Binder design against a DUF7793 domain-containing protein from Flavobacteriaceae

Target sequence: MLTNYENDFASYELKDSLLYIIYKEGRYIDYDAATIIVEDRLRFQSYKSYAILCDVSLVQDISADAREYLADYGSSMVKAVALYSSAHTLRKLSNYFVAINKPKIPTNTFDNLTEAEIFLKKYI

Starting binder sequence: MSRRYLDEEDLERLFEEIESALRMAAVFMLAAGGQPSDPDEVRRAMDELVEDFKEEYGLSEEGAERLRRRVKRIFEEIYEFWRRRAR

Backbone model:
Amino acid sequence: MLTNYENDFASYELKDSLLYIIYKEGRYIDYDAATIIVEDRLRFQSYKSYAILCDVSLVQDISADAREYLADYGSSMVKAVALYSSAHTLRKLSNYFVAINKPKIPTNTFDNLTEAEIFLKKYI
Amino acid sequence: MSRRYLDEEDLERLFEEIESALRMAAVFMLAAGGQPSDPDEVRRAMDELVEDFKEEYGLSEEGAERLRRRVKRIFEEIYEFWRRRAR
């Protein structure tokens, strides 16, 4: 079983029963990138669901068709999501959306890795 | 201290960052099974975040109104996006 994998857009690591996904530096995520990111995640997970830490610090934008793809397929096999970002603006806005949209998958945003891991460990 | 407000280039860059972050946050919440909020709750959240950014970045009344118009346009885009997903 692989515990690490990397493609052109993201790295994936299984550690302590958590799945860590780090999005690489780049322009914006287009449709092709979004499909590769999700399909490679599902293969890496080998059809097992995980609580996931997504480091989205380096994502700048997502194209309209990529957003549609991610909305439909982006959370398959996910028990909970911690959105980790050093980007102040994205964290602030994500907090607004969590408060008003109440996602069905347990979701929260963090700028501290330890707090993100504490949250996720509730869903292992 | 020669400037009270962000210059036009920096202001536009900030607005573009906010717009991109809005789209990303919305898609993350929709992907996580978030539901469209009622219009009044969305309006209040939009007003709050515009005021929050106005205070944080020291925007003029004109700058804050420009931000409000851009944020409103993005929220309308997000709602159209969510509406297509509703059954």
């Amino acid at each position: 079983m692989l515990t690490n994998y990397e493609n052109d857009f993201a790295s994936y690591e299984l550690k302590d029963s958590l799945l860590y996904i780090i999005y690489k530096e780049g322009r914006y995520i287009d449709y092709d990138a979004a499909t590769i990111i999700v399909e490679d995640r599902l293969r890496f997970q080998s059809y097992k669901s995980y609580a996931i830490l997504c480091d989205v610090s380096l994502v700048q934008d997502i194209s309209a068709d990529a957003r549609e793809y991610l909305a439909d397929y982006g959370s398959s096999m996910v028990k909970a999501v911690a959105l980790y970002s050093s980007a102040h603006t994205l964290r602030k806005l994500s907090n607004y959306f969590v408060a008003i949209n109440k996602p069905k998958i347990p979701t929260n945003t963090f700028d501290n890795l330890t707090e993100a891991e504490i949250f996720l460990k509730k869903y292992i | 201290m020669s400037r009270r407000y962000l210059d036009e280039e920096d202001l536009e860059r900030l607005f573009e960052e906010i717009e991109s972050a809005l789209r990303m946050a919305a898609v993350f919440m929709l992907a996580a099974g978030g539901q469209p909020s009622d219009p009044d709750e969305v309006r209040r959240a939009m007003d709050e975040l515009v005021e929050d950014f106005k205070e944080e970045y020291g925007l003029s009344e004109e700058g804050a109104e420009r931000l409000r118009r851009r944020v409103k346009r993005i929220f309308e885009e997000i709602y159209e996006f969510w509406r297509r997903r509703a059954r």

All structures and binding effects here are computed predictions, not experimental measurements.

1. Change: A26L. Predicted effect on the binder's hold on the target: looser. Alanine and leucine at this first-helix position both touch target Phe97, so the extra bulk finds no new partner. Binder Trp82 meanwhile loses Phe97, suggesting that leucine crowds its neighbours. The starting binder remains the parent sequence, the best design so far.

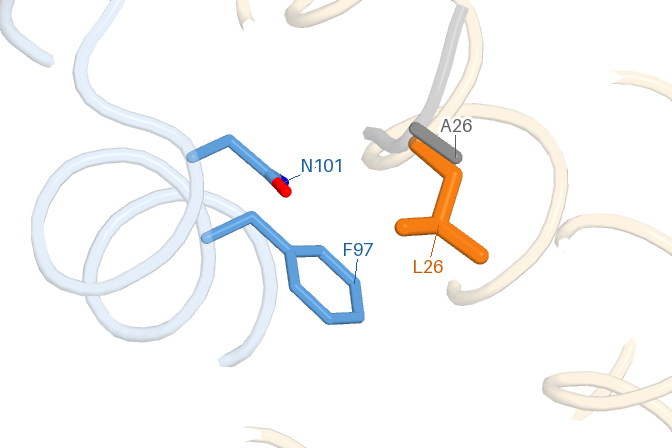
A26L near target Phe97 and Asn101, with the old side chain gray, the new one orange and target residues blue. Dashes in these pictures mark polar contacts in a single prediction; the text goes by what most predictions agree on, which may be fewer bonds.

2. With S37P, the parent sequence is predicted to be outperformed. Ser37, in the loop after the binder's first helix, hydrogen-bonds to the backbone of target Ile100. Proline gives up that bond but still rests against Ile100, and its ring may usefully stiffen the loop. S37P is carried forward.

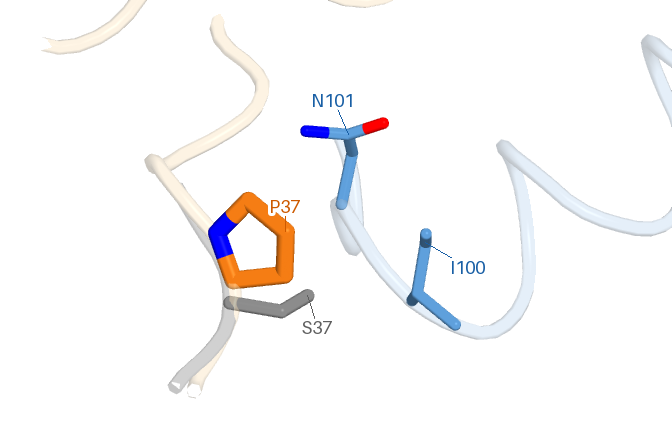
S37P beside target Ile100 and Asn101.

3. For binding to the target, the combination of R23Y, A25V, Q35L and P37Q is predicted to be harmful. Binder Tyr23 removes a like-charge pairing with target Arg67, and Val25 adds contact with target Leu90. In the binder's loop, however, Gln37 largely lets go of target Ile100, a possible cost among several simultaneous changes. The variant is dropped.

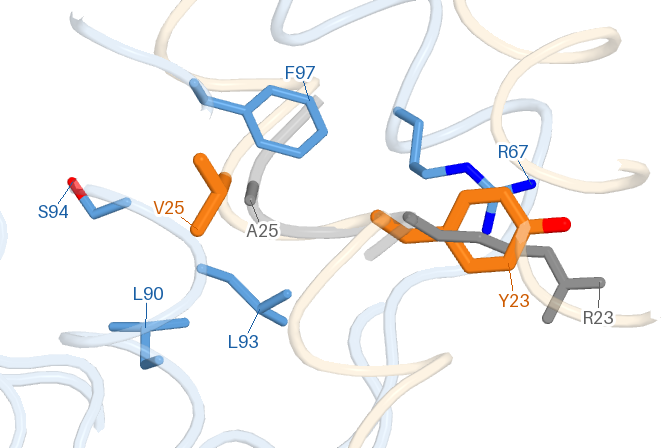
A25V and R23Y with target Arg67, Leu90, Leu93, Ser94 and Phe97.

4. Predicted binding strength for the L22A, L30Q, F81Y variant is higher than for the parent sequence. In the binder's first helix, Ala22 keeps target Leu93 but loses Phe97, and Gln30 still touches target Ala71. Third-helix Tyr81 keeps target Glu68 but loses Arg67. A salt bridge appearing between binder Arg23 and target Asp61 may help, though no one substitution can be credited. All three are kept.

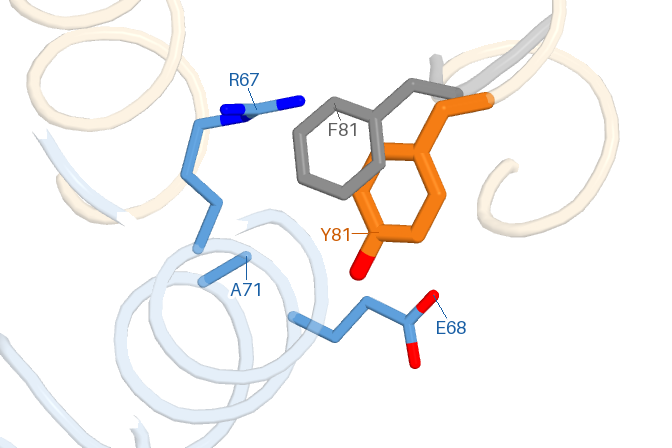
F81Y with target Arg67, Glu68 and Ala71.

5. Computed for S20Y, M29P and G33D: weaker binding to the target. Binder Met29 lies against target Phe97, Val98, Pro103 and Thr107, whereas proline touches only Ser75. Backbone hydrogen bonds from binder Ala31 and Ala32 also vanish, plausibly because proline distorts the end of the helix. Binder Tyr20 lacks serine's hydrogen bond to target Asp61, and Asp33 makes little contact. The parent sequence stays.

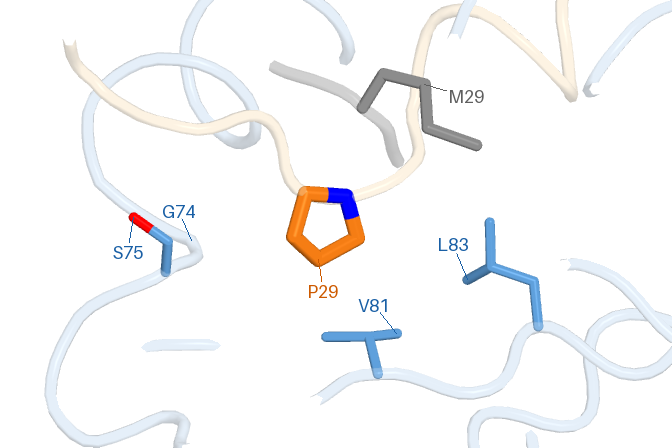
M29P, with the old binder laid onto the new pose, near target Gly74, Ser75, Val81 and Leu83.

6. Change: E17D, V27M and A32V. Modelled effect on the binder's grip: looser. Binder Asp17 preserves the hydrogen bond to target Thr89, and Met27 adds contact with target Ile62. Val32 touches target Val81 and Pro103 but lacks alanine's backbone hydrogen bonds to Lys104 and Ile105. The added bulk may push the first helix out of place. None is kept.

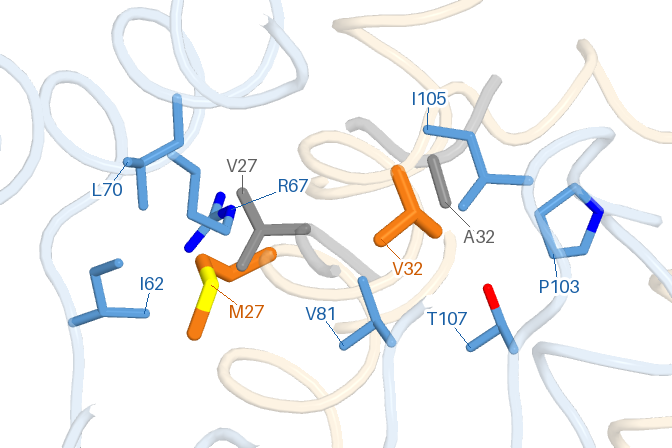
A32V and V27M with target Ile62, Arg67, Leu70, Val81, Pro103, Ile105 and Thr107.

7. If R23E, F53R and F75N go ahead, the parent sequence is predicted to be much the better binder. Binder Glu23 forfeits the salt bridge to target Asp61, which carries the same charge. Second-helix Arg53 loses target Leu93 and brings positive charge close to Lys92. Third-helix Asn75 trades aromatic contact with target Phe97 for a hydrogen bond to Tyr96. Each could contribute, and the variant is discarded.

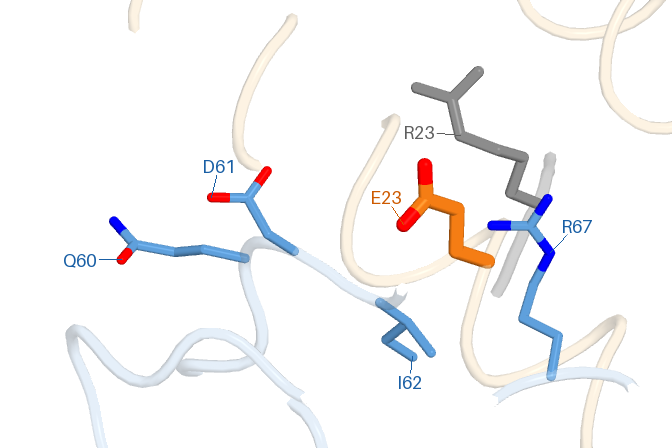
R23E with target Gln60, Asp61, Ile62 and Arg67.

8. For binding to the target, I18H, A26M, E56W and R85Y together are predicted to be very harmful. The complex cannot be modelled reliably, so the new contacts are unknown. In the parent sequence, binder Glu56 pairs with target His88 and Lys92, and Arg85 with target Asp72; aromatic replacements cannot form their salt bridges. Binder Met26 adds bulk where alanine meets target Phe97, and His18 replaces a marginal contact. The cause is unresolved, and nothing is retained.

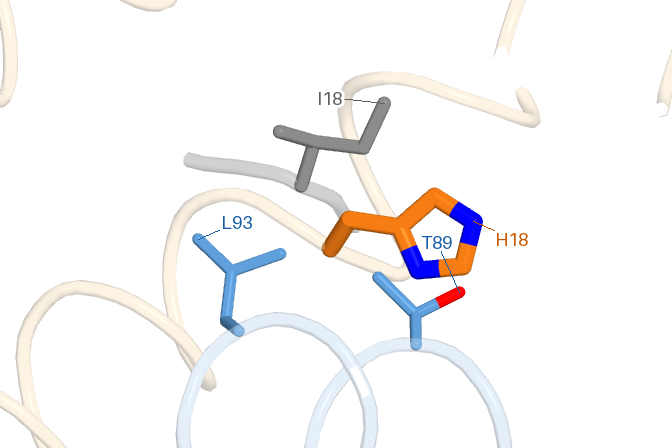
I18H, with the variant laid onto the earlier design's pose, near target Thr89 and Leu93.

9. Predicted binding strength for the E48G variant is about level with the parent sequence. Glycine in the binder's second helix loses glutamate's packing against target Tyr96 but keeps the backbone hydrogen bond to it, so the side chain seems dispensable. The parent sequence keeps Glu48.

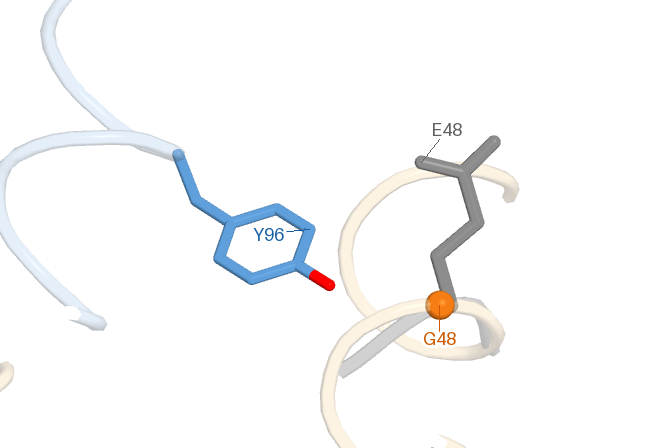
E48G beside target Tyr96.

10. Computed for M24V, V27A and G63A: tighter binding to the target. Binder Val24 keeps target Val59, Ile62 and Leu90, exchanging Val56 for Asp61. Ala27 keeps target Arg67 and exchanges Leu70 for Ile62. Shorter side chains may let the first helix settle closer, as binder Gly33 gains a backbone hydrogen bond with target Lys104. Binder Ala63 has no steady target contact but could stabilize the third helix. This becomes the parent sequence.

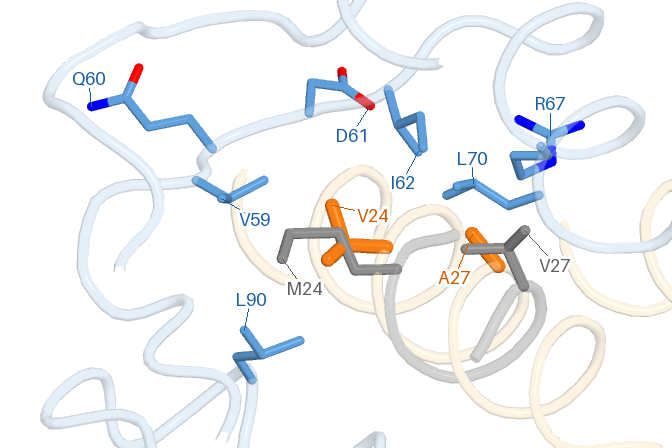
M24V and V27A with target Val59, Gln60, Asp61, Ile62, Arg67, Leu70 and Leu90.

11. Change: E17D, V24I, A27G and D52V. Predicted effect on the binder's hold: neither clearly tighter nor looser. Binder Asp17 still bonds to target Thr89, and Ile24 keeps valine's partners while adding target Gln60. Gly27 makes little contact, and Val52 gives up the polar links to target Lys92 and Tyr96. These changes are either minor or offset one another, and none is adopted.

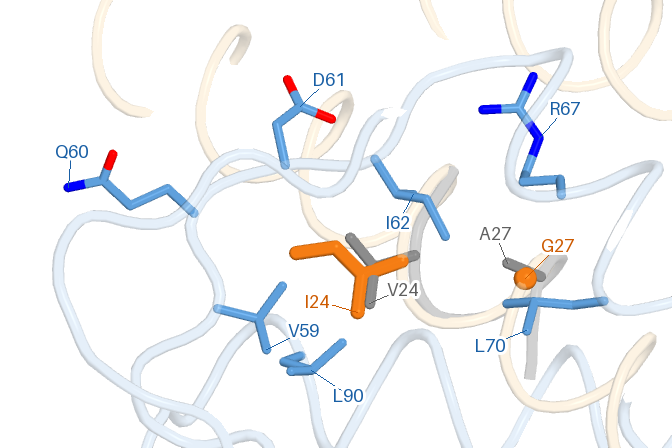
V24I and A27G with target Val59, Gln60, Asp61, Ile62, Arg67, Leu70 and Leu90.

12. With A21S, the parent sequence is expected to be roughly matched. Serine in the binder's first helix touches target Thr89, Leu90 and Leu93 just as alanine does, and its hydroxyl finds no hydrogen bond to the target. The parent sequence is unchanged.

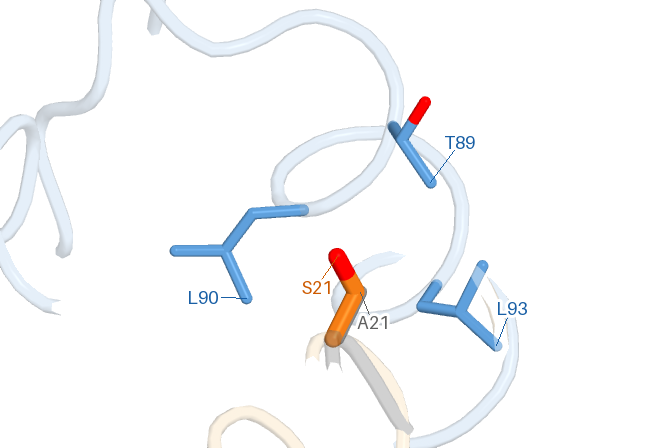
A21S with target Thr89, Leu90 and Leu93.

13. For binding to the target, the set M1N, A21S, A25G and M29V is predicted to be beneficial. Binder Asn1 has no lasting target contact, and A21S alone makes little difference, which points tentatively to the other two. Gly25 only grazes target Ser94 and Phe97, where alanine sits against them. Val29 keeps target Phe97 and Val98 and swaps Thr107 for Pro103. Less bulk may again allow a closer fit. All four are carried forward.

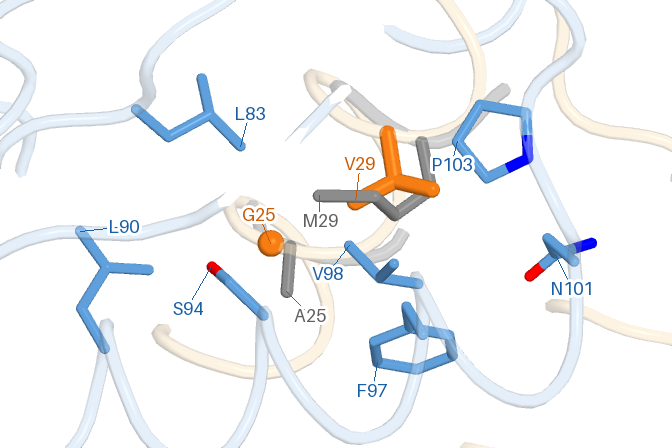
M29V and A25G with target Leu83, Leu90, Ser94, Phe97, Val98, Asn101 and Pro103.

14. Modelled binding strength for the A26G, E41D, L49V variant is about equal to that of the parent sequence. Binder Gly26 nearly loses target Phe97, while Asp41 keeps the salt bridge to target Lys102. Second-helix Val49 still meets target Leu93 and Tyr96, without the backbone hydrogen bond to the latter. Smaller residues seem tolerated here, but are not adopted.

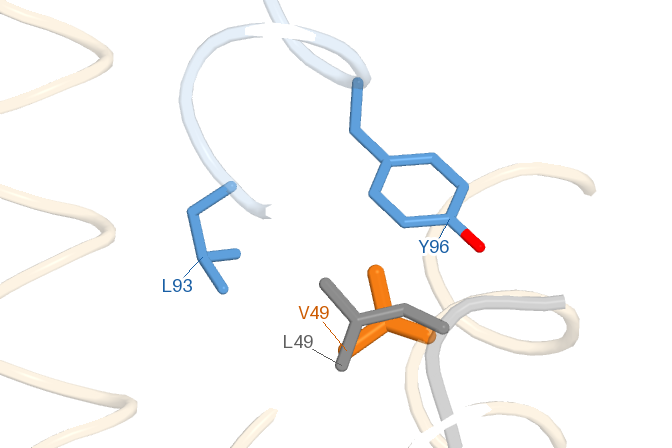
L49V with target Leu93 and Tyr96.

15. Computed for A27G, Q30M and W82Y: essentially unaltered binding. Binder Gly27 loses close contact with target Ile62 and Arg67, while Met30 firms up contact with target Ala71, perhaps in compensation. Tyrosine at binder position 82, like tryptophan, only brushes target Asn101. The parent sequence stands.

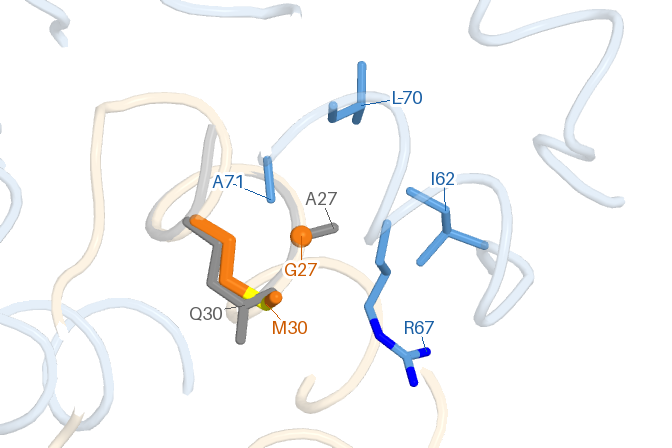
A27G and Q30M with target Ile62, Arg67, Leu70 and Ala71.

16. Change: E17Q, A27G and F28I. Predicted effect on the binder's hold: about the same. Binder Gln17 touches target Thr89 without the hydrogen bond, and Gly27 again makes little contact. Ile28 loses target Tyr23 but keeps Val56 and Leu83, suggesting that this site needs a hydrophobic group more than an aromatic ring. The variant is set aside.

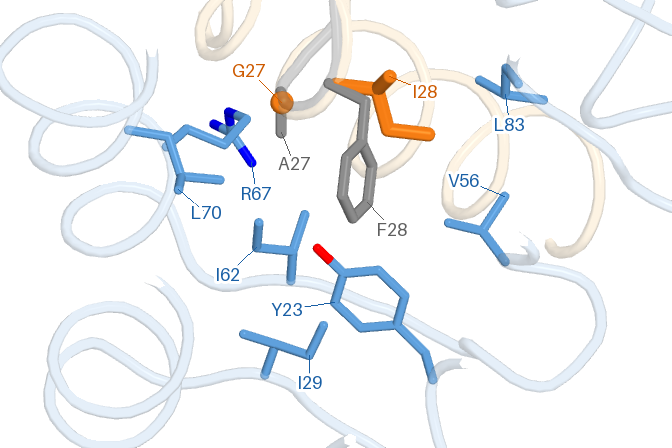
F28I and A27G with target Tyr23, Ile29, Val56, Ile62, Arg67, Leu70 and Leu83.

17. If E41D is made alone, the parent sequence is predicted to be about matched. The shorter acid in the binder's second helix still forms a salt bridge with target Lys102, so either length appears to serve. Glu41 stays.

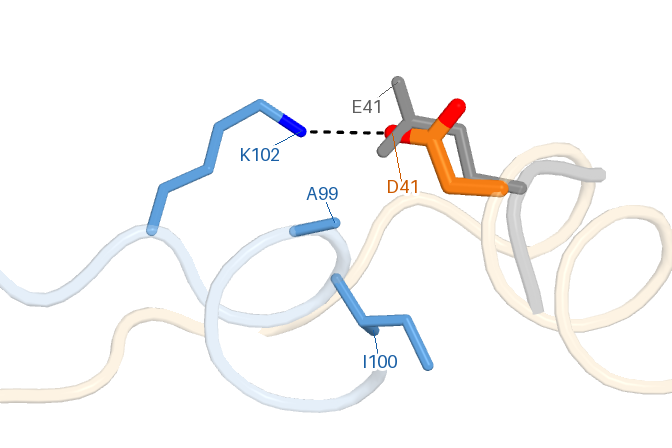
E41D with target Ala99, Ile100 and Lys102.

18. For binding to the target, A22I, G34F and L49M together are predicted to be harmful. Binder Ile22 and Met49 keep their predecessors' packing partners, though Met49 loses the backbone hydrogen bond to target Tyr96. Binder Phe34 leans on target Asn101 while neighbouring Gln35 loses its hydrogen bonds to that residue, so replacing glycine may disturb the loop. The variant is dropped.

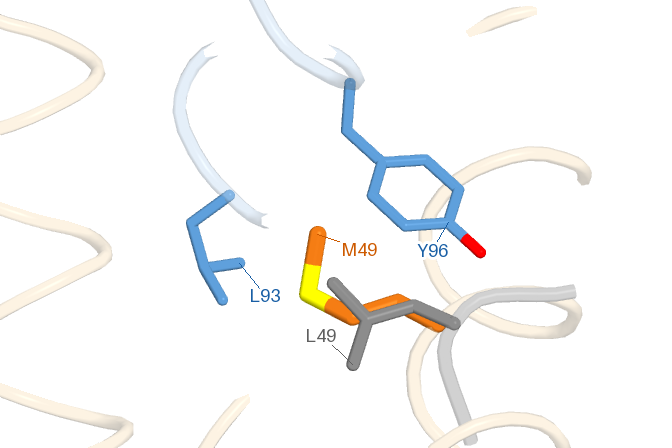
L49M with target Leu93 and Tyr96.

The best design overall is variant 13, which has a confidently modelled interface and is predicted to bind far better than the starting binder.

Final binder sequence: NSRRYLDEEDLERLFEEIESSARVGAAFVQAAGGQPPDPDEVRRAMDELVEDFKEEYGLSEEAAERLRRRVKRIFEEIYEYWRRRAR

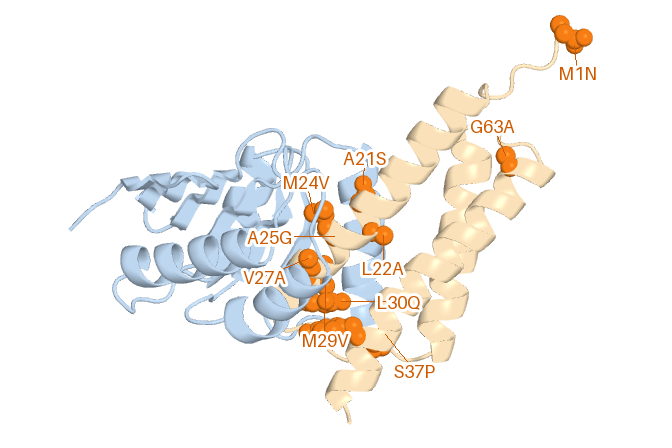
The final complex, with the target pale blue, the binder pale orange and side chains that differ from the start as orange spheres.

The predictions favor a first helix that presents compact side chains to the target's hydrophobic surface: alanine or serine at binder position 21, alanine at 22, alanine or glycine at 26 and 27, glycine at 25, and valine at 24 and 29. Position 28 suits a larger hydrophobic group against target Val56 and Leu83. Most of these preferences are inferred from grouped substitutions.

Beyond that helix, the favored design hydrogen-bonds to target Asn101, Lys104 and Ile105 through binder residues 32 to 35, and sets Pro37 against target Ile100. Binder Leu49, Phe53 and Phe75 cover target Leu93, Tyr96 and Phe97. Complementary charges complete the interface: binder Arg23, Arg84 and Arg85 face target Asp61, Glu68 and Asp72, while acids at binder positions 41 and 56 face target Lys102 and Lys92.

The predictions argue against added bulk at binder position 26 and, less directly, at 22, 25, 27, 32 and 34. They also disfavor variants that put proline at 29, reverse the charge at 23, or replace the phenylalanines at 53 and 75 with polar residues.